Fitting a Minibinder to an ArsR Family Regulator

This site on an alphaproteobacterial ArsR family transcriptional regulator poses a problem of mixed chemistry. Greasy side chains on a helix and neighboring strands lie among acids, bases and exposed backbone groups, so a binder must cover the former while accommodating the latter.

Target: MTADSAFLAHLKEDRRLVVLRLLKEAGGSANDSILEVGLQQLGHRRGLTREVVRTELEWLKERRLVTLEMFKDTVMVASITARGASVADGHEKVEGVKVPSIF

Starting binder, 69 residues forming two helices: DEEEESKKWLKKLLKEMEEDYKILMEMLKEDPPPDEKKVKKIMAQFNKLDKFMKKFRKFLEELEEEEEE

Predicted structure:
Amino acid sequence: MTADSAFLAHLKEDRRLVVLRLLKEAGGSANDSILEVGLQQLGHRRGLTREVVRTELEWLKERRLVTLEMFKDTVMVASITARGASVADGHEKVEGVKVPSIF
Amino acid sequence: DEEEESKKWLKKLLKEMEEDYKILMEMLKEDPPPDEKKVKKIMAQFNKLDKFMKKFRKFLEELEEEEEE
């Protein structure tokens, strides 16, 4: 694994944790354009598109960290699950999601 | 230069949120309308989109006013 590949893996792990935290802050759900805004405000600007956000959301769904609903094939609404909330709080570990700092 | 890229980003993100808002509004106007559960989900996303669109419109206005000086 090259240094660039390791960096990209860590970036993805961080984005996934941030998405889960953004969902918690939004009251449990948010659509993809809102999540894109939140990620960009936290410094995830380069290479971030709506499609990238949707890719990360599908990854999280496959691991049962979120559920997804599509409105009119355009608005993807993600809802955090109890497992997703536990991962965001550091109470459960899932490979591919950054472990939050613990006290 | 960096300011111009930031304005381009803000306009893109604002446009995406505005399109999502329009889509959700169109769903509320369908005949037959969405059921009560779906209406609640749509309204929750409206509130979030409205909040962010107002914030970003205001921020974009501030950037354009500074540029016009």

All structures here are predicted, and every effect on binding is a computational judgment of the modelled interface, not a measurement. Each mutant is compared with its parent, the best design up to that point.

What do E2→Q and K48→Q do? The calculation favors this mutant, which becomes the parent. Binder position 2 has no steady target contact. On the second helix, Q48 keeps lysine's hydrogen bonds to the backbone of target A26 and S29, drops another to S29, and packs against A30 and I34 instead of A26 and I34. A neutral amide may suit this partly nonpolar spot, though the two substitutions are not separated.

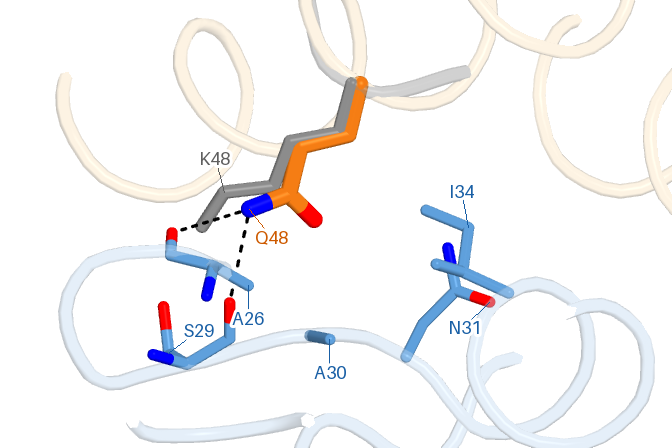
K48→Q beside target A26, S29, A30 and I34, with the old side chain gray, the new one orange and target residues blue. Here and below, any dashes link polar atoms that lie close in one sampled model; the description keeps to bonds found in a majority of the models.

How do D20→S and K41→L fare? They are strongly favored, and both carry forward. On the first helix, the aspartate pairs with target R50 but also lies near the like charge of D32. Serine hydrogen-bonds to R50 without that repulsion, a plausible source of the gain. On the second helix, L41 gives up a salt bridge to target E69 and only grazes the strands, while binder L24 gains packing on target V75.

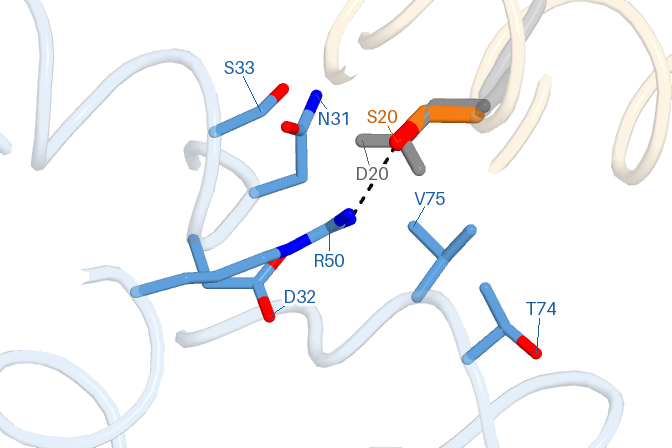
D20→S near target D32, S33 and R50.

What about Q45→E with Q48→D? The calculation strongly disfavors them and finds no reliable binding arrangement. In the parent, Q45 hydrogen-bonds to target S29 and N31, and Q48 to the S29 backbone. Carboxylates cannot donate hydrogen bonds as amides do, and partly burying two charges is probably costly.

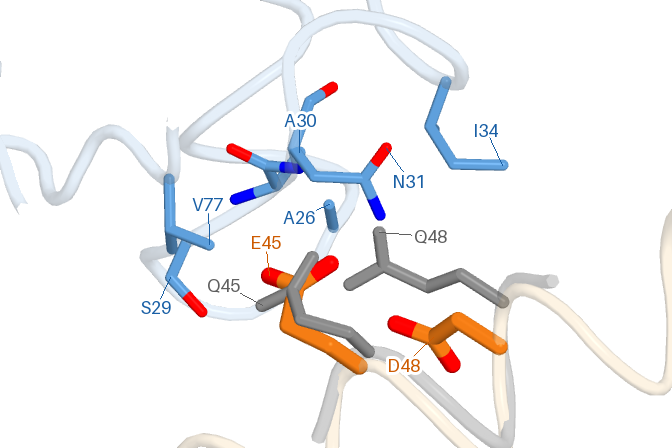
Q45→E and Q48→D laid onto the parent's pose near target S29, A30 and N31.

How does the first helix take K12→R and M17→N? This mutant is disfavored. R12 loses lysine's salt bridge to target E36. Methionine rests against target V37, whereas the shorter asparagine just brushes S33, I34 and V37. A polar amide may be a poor neighbor for those aliphatic side chains.

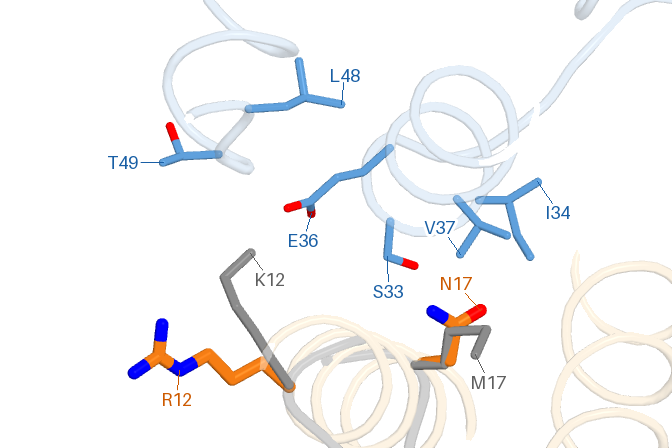
K12→R and M17→N near target I34, E36 and V37.

What follows from E16→G and I42→V? The calculation disfavors the pair. Glycine removes a negative charge near target E36, but also most of the packing against R50, and it tends to destabilize helices. V42 still meets target F71, with one carbon fewer. Lost bulk or helix stability could outweigh the electrostatic relief.

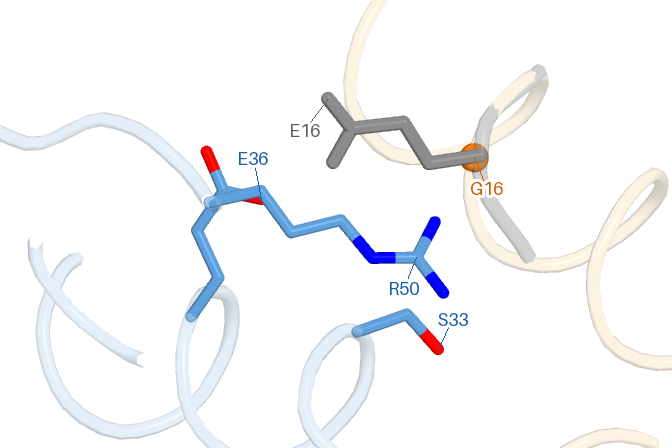
E16→G beside target S33, E36 and R50.

And K38→Y with I42→A? These are strongly disfavored, leaving the binder's placement uncertain. Both parent residues, on the second helix, lean on target F71, and K38 also pairs with E69. Tyrosine cannot supply that charge and alanine offers little surface, so either could weaken the hold on the strands.

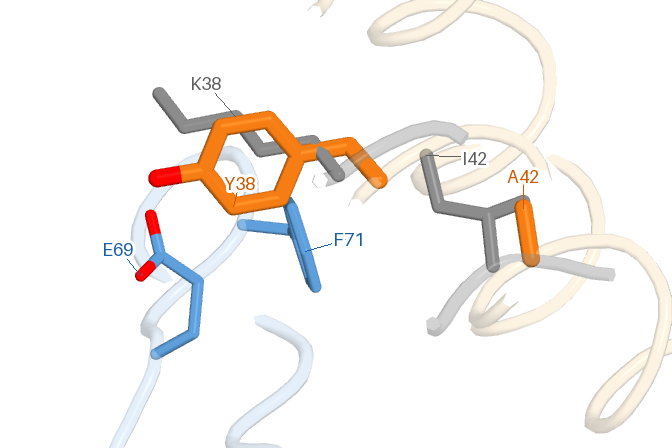
K38→Y and I42→A laid onto the parent's pose beside target E69 and F71.

Where do Q45→Y and Q48→T lead? The calculation heavily disfavors them, with no dependable complex. The parent's glutamines reach into the target's S29 to N31 stretch. Both replacements carry hydroxyls, but a bulky ring and a short branched side chain probably cannot reproduce the amides' geometry.

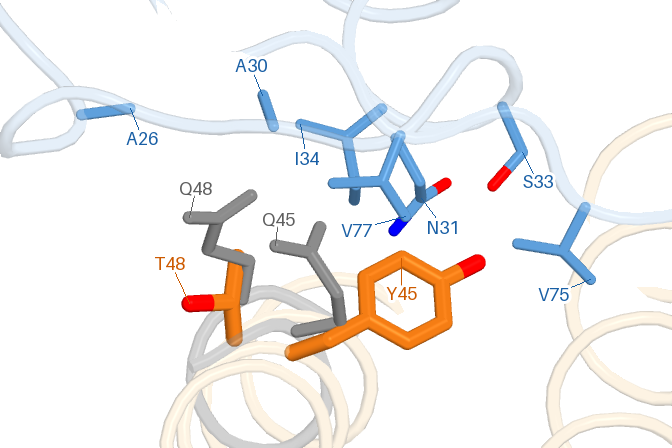
Q45→Y and Q48→T laid onto the parent's pose near target A30, N31 and I34.

What happens with L24→I and I42→F? This mutant is strongly disfavored and has no convincing pose. In the parent, L24 and I42 approach target F71 from different helices, with L24 also touching V75. Both replacements remain hydrophobic, which suggests that shape matters here as well.

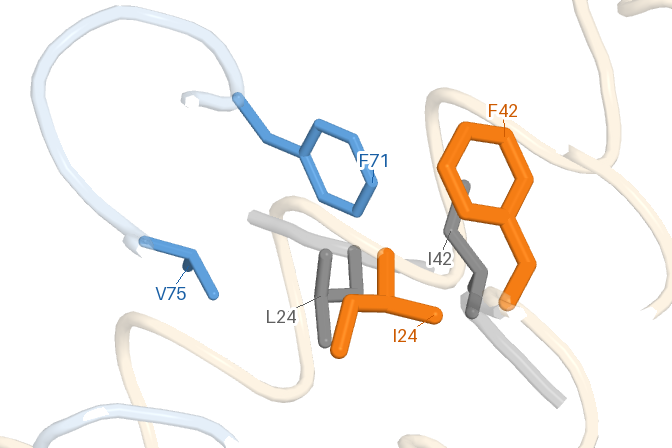
L24→I and I42→F by target F71 and V75.

What is the effect of K12→N, L13→N and M27→I? The calculation is indifferent, so the parent stays. N12 loses the salt bridge to target E36. N13 gives up leucine's packing on target E36 and Q40, but keeps V37 and hydrogen-bonds to Q40. I27 preserves contact with target F71 and K72. The salt bridge appears dispensable, unless the other changes compensate.

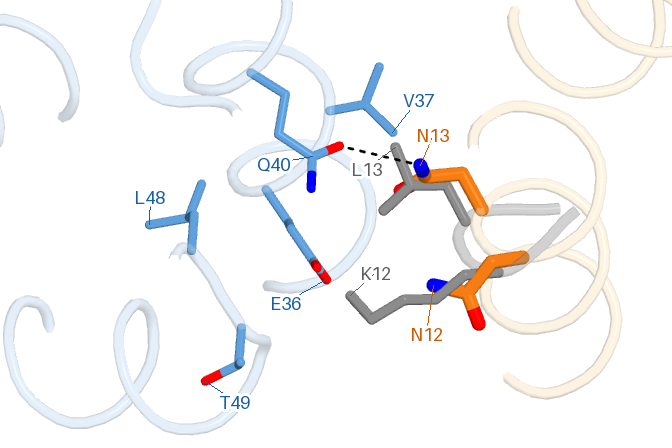
K12→N and L13→N near target E36, V37 and Q40.

How are S20→R and Q48→L judged? They are strongly disfavored, and no trustworthy arrangement emerges. Arginine would put a large positive side chain where serine hydrogen-bonds to target R50. Leucine cannot make glutamine's hydrogen bond to the backbone of target S29. Either could be responsible.

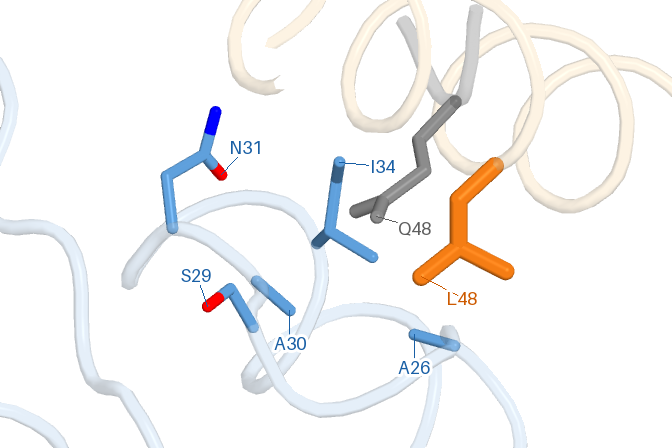
Q48→L near target S29, A30 and I34.

What comes of I42→L and Q45→H? The calculation strongly disfavors this pair and cannot place the binder with confidence. Leucine moves the branch point of a side chain that rests on target F71. Histidine can hydrogen-bond, but its rigid ring may miss glutamine's partners, target S29 and N31.

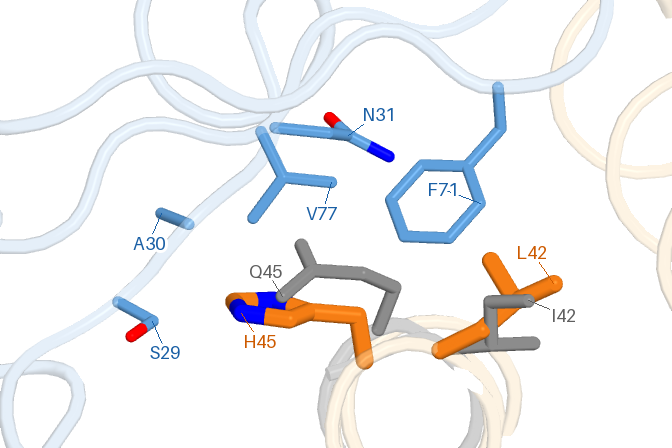
I42→L and Q45→H near target S29, N31 and F71.

And K12→E with I23→H? This mutant is strongly disfavored. E12 loses the salt bridge and has the same charge as its former partner, target E36. On the same helix, H23 keeps packing on target K72 and T74 and adds a hydrogen bond to T74, but loses isoleucine's contact with V75. Since the K12→N mutant loses the bridge without penalty, the charge reversal or the lost nonpolar contact is a likelier cause.

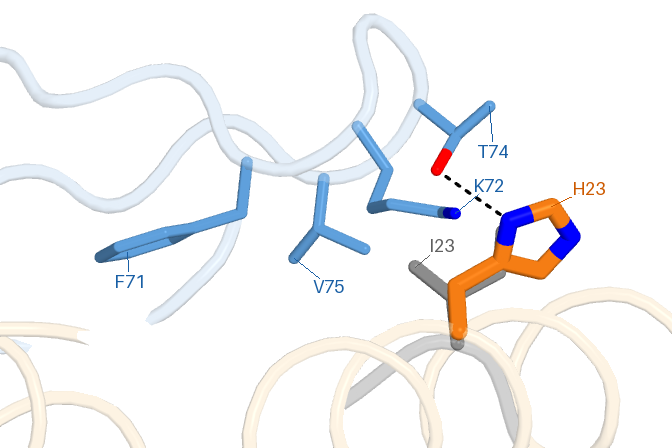
I23→H beside target K72, T74 and V75.

Do L13→F and E61→K change anything? They are neither favored nor disfavored, and are not kept. F13 covers the same target residues as leucine, E36, V37 and Q40, although binder M17 loses touch with V37. Binder position 61 has no lasting contact either way. Position 13 seems to accept varied side chains.

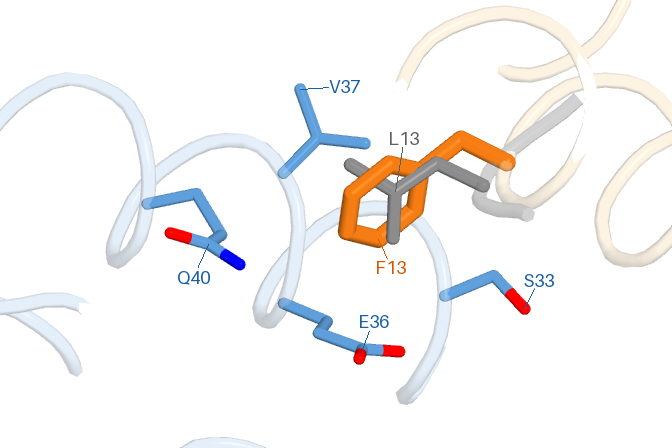
L13→F against target E36, V37 and Q40.

What do E19→Q and K38→P bring? The calculation strongly disfavors them, and the docking becomes unreliable. In the parent, E19 only skims target R50 and T74, while K38 engages E69 and F71. Proline removes the positive charge and may distort the second helix, making it the likelier cause.

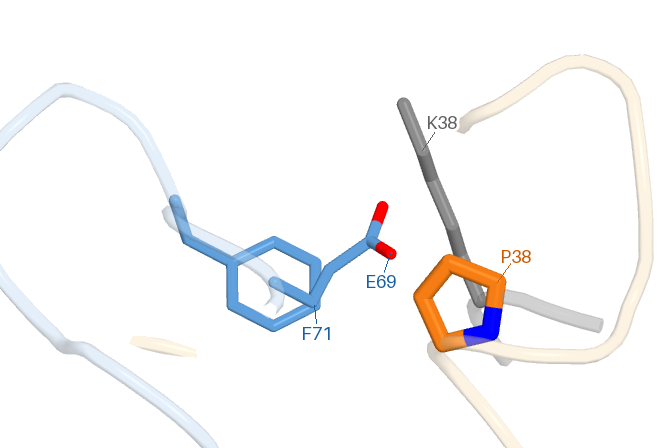
K38→P beside target E69 and F71.

How about W9→T, K29→E and E65→A? The trio is favored and forms the new parent. On the first helix, tryptophan lies against target Q40, which threonine hardly reaches. Binder positions 29 and 65 have no steady contacts before or after. The contacts do not explain the gain, but the large ring is evidently not required.

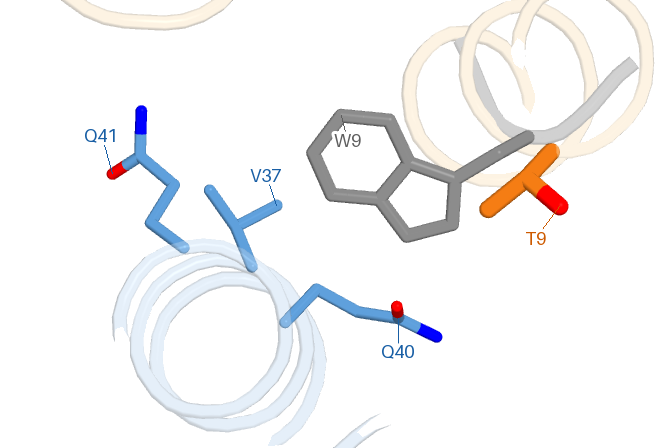
W9→T near target V37, Q40 and Q41.

What is the result of K38→R and F52→Y? The calculation rates them level with the parent, which stays. R38 retains the salt bridge to target E69 and the packing on F71. Farther along the second helix, Y52 covers target I34 and V37 as phenylalanine does. Preserving the charge and the ring appears sufficient.

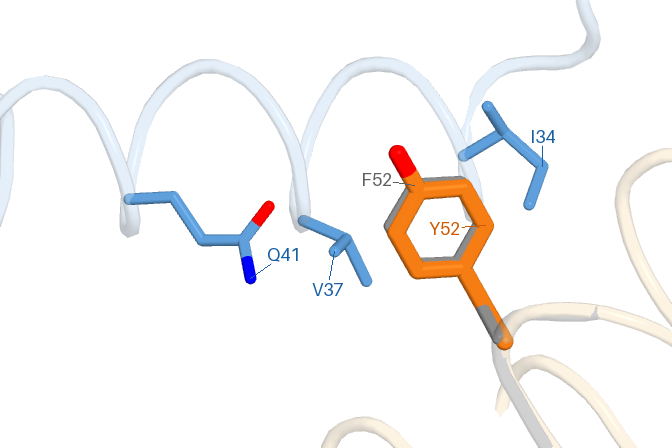
F52→Y against target I34 and V37.

What about L24→W with Q48→Y? They are heavily disfavored, with no credible pose. Leucine fits against target F71 and V75, and glutamine against A30 and I34 while bonding to the S29 backbone. Large rings may crowd either site, and tyrosine lacks the amide.

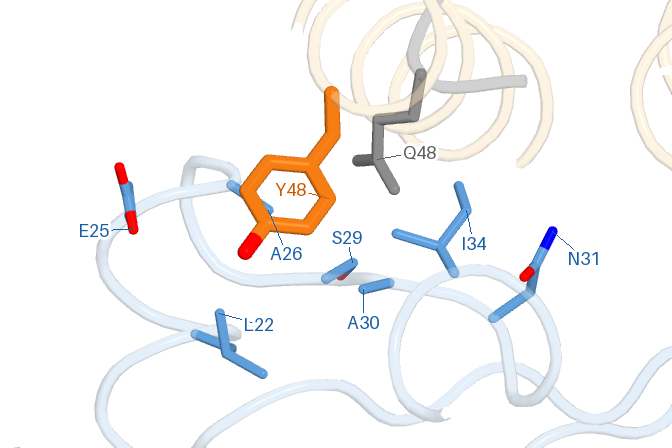
Q48→Y near target A26, S29, A30 and I34.

How do L10→T and M27→V fare? The calculation favors them, and both are kept. Binder position 10 makes no steady target contact. Near the end of the first helix, V27 packs on target F71 and K72 just as methionine does, and binder K38 adds packing against target E69. These small differences leave the gain largely unexplained.

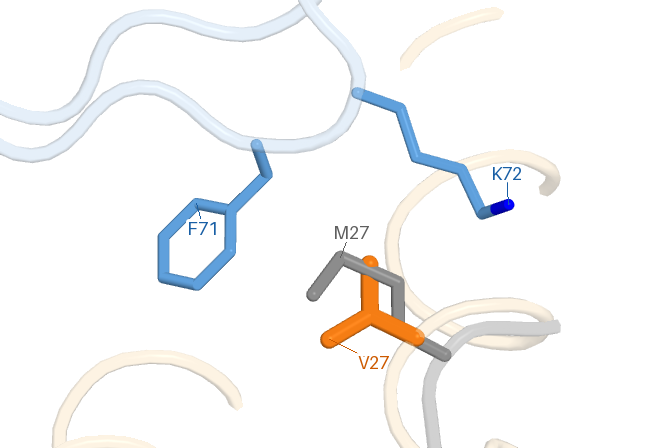
M27→V beside target F71 and K72.

This mutant is the best design overall, strongly favored over the start and with a confidently predicted interface. It carries E2→Q, W9→T, L10→T, D20→S, M27→V, K29→E, K41→L, K48→Q and E65→A.

Final binder: DQEEESKKTTKKLLKEMEESYKILMEVLEEDPPPDEKKVKLIMAQFNQLDKFMKKFRKFLEELEAEEEE

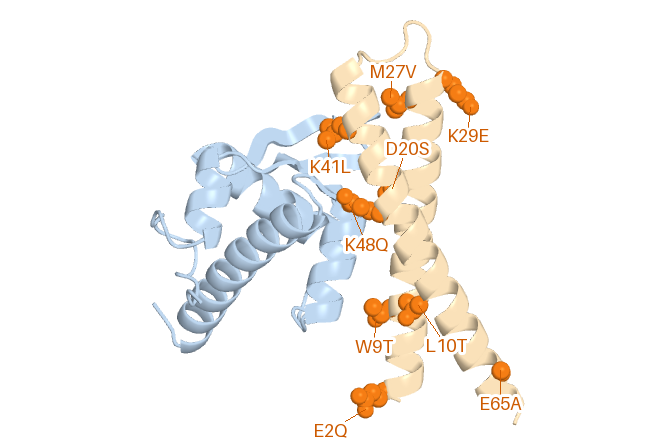
The final complex, with the target pale blue, the binder pale orange and side chains that differ from the start as orange spheres.

What does this target want from a binder? Because substitutions come in groups, the lessons for single positions are inferences. The predictions favor aliphatic side chains around target F71 and V75, supplied by binder I23, L24, V27 and I42, with L41 against target V77. Over target I34 and V37, they favor nonpolar cover from binder M17, L49, F52 and F56, with tyrosine also acceptable at 52.

For polar contacts, the predictions favor glutamines at binder positions 45 and 48 facing target S29 to N31, a small neutral serine at 20 between target S33 and R50, and lysine or arginine at 38 beside target E69. Binder positions 9 and 13 look more forgiving. The changes to avoid are those found in disfavored mutants: acids or rings replacing the two glutamines, arginine at 20, polar residues at 17 or 23, reshaped side chains at 24 or 42, an acid at 12, and glycine or proline in the contacting helices.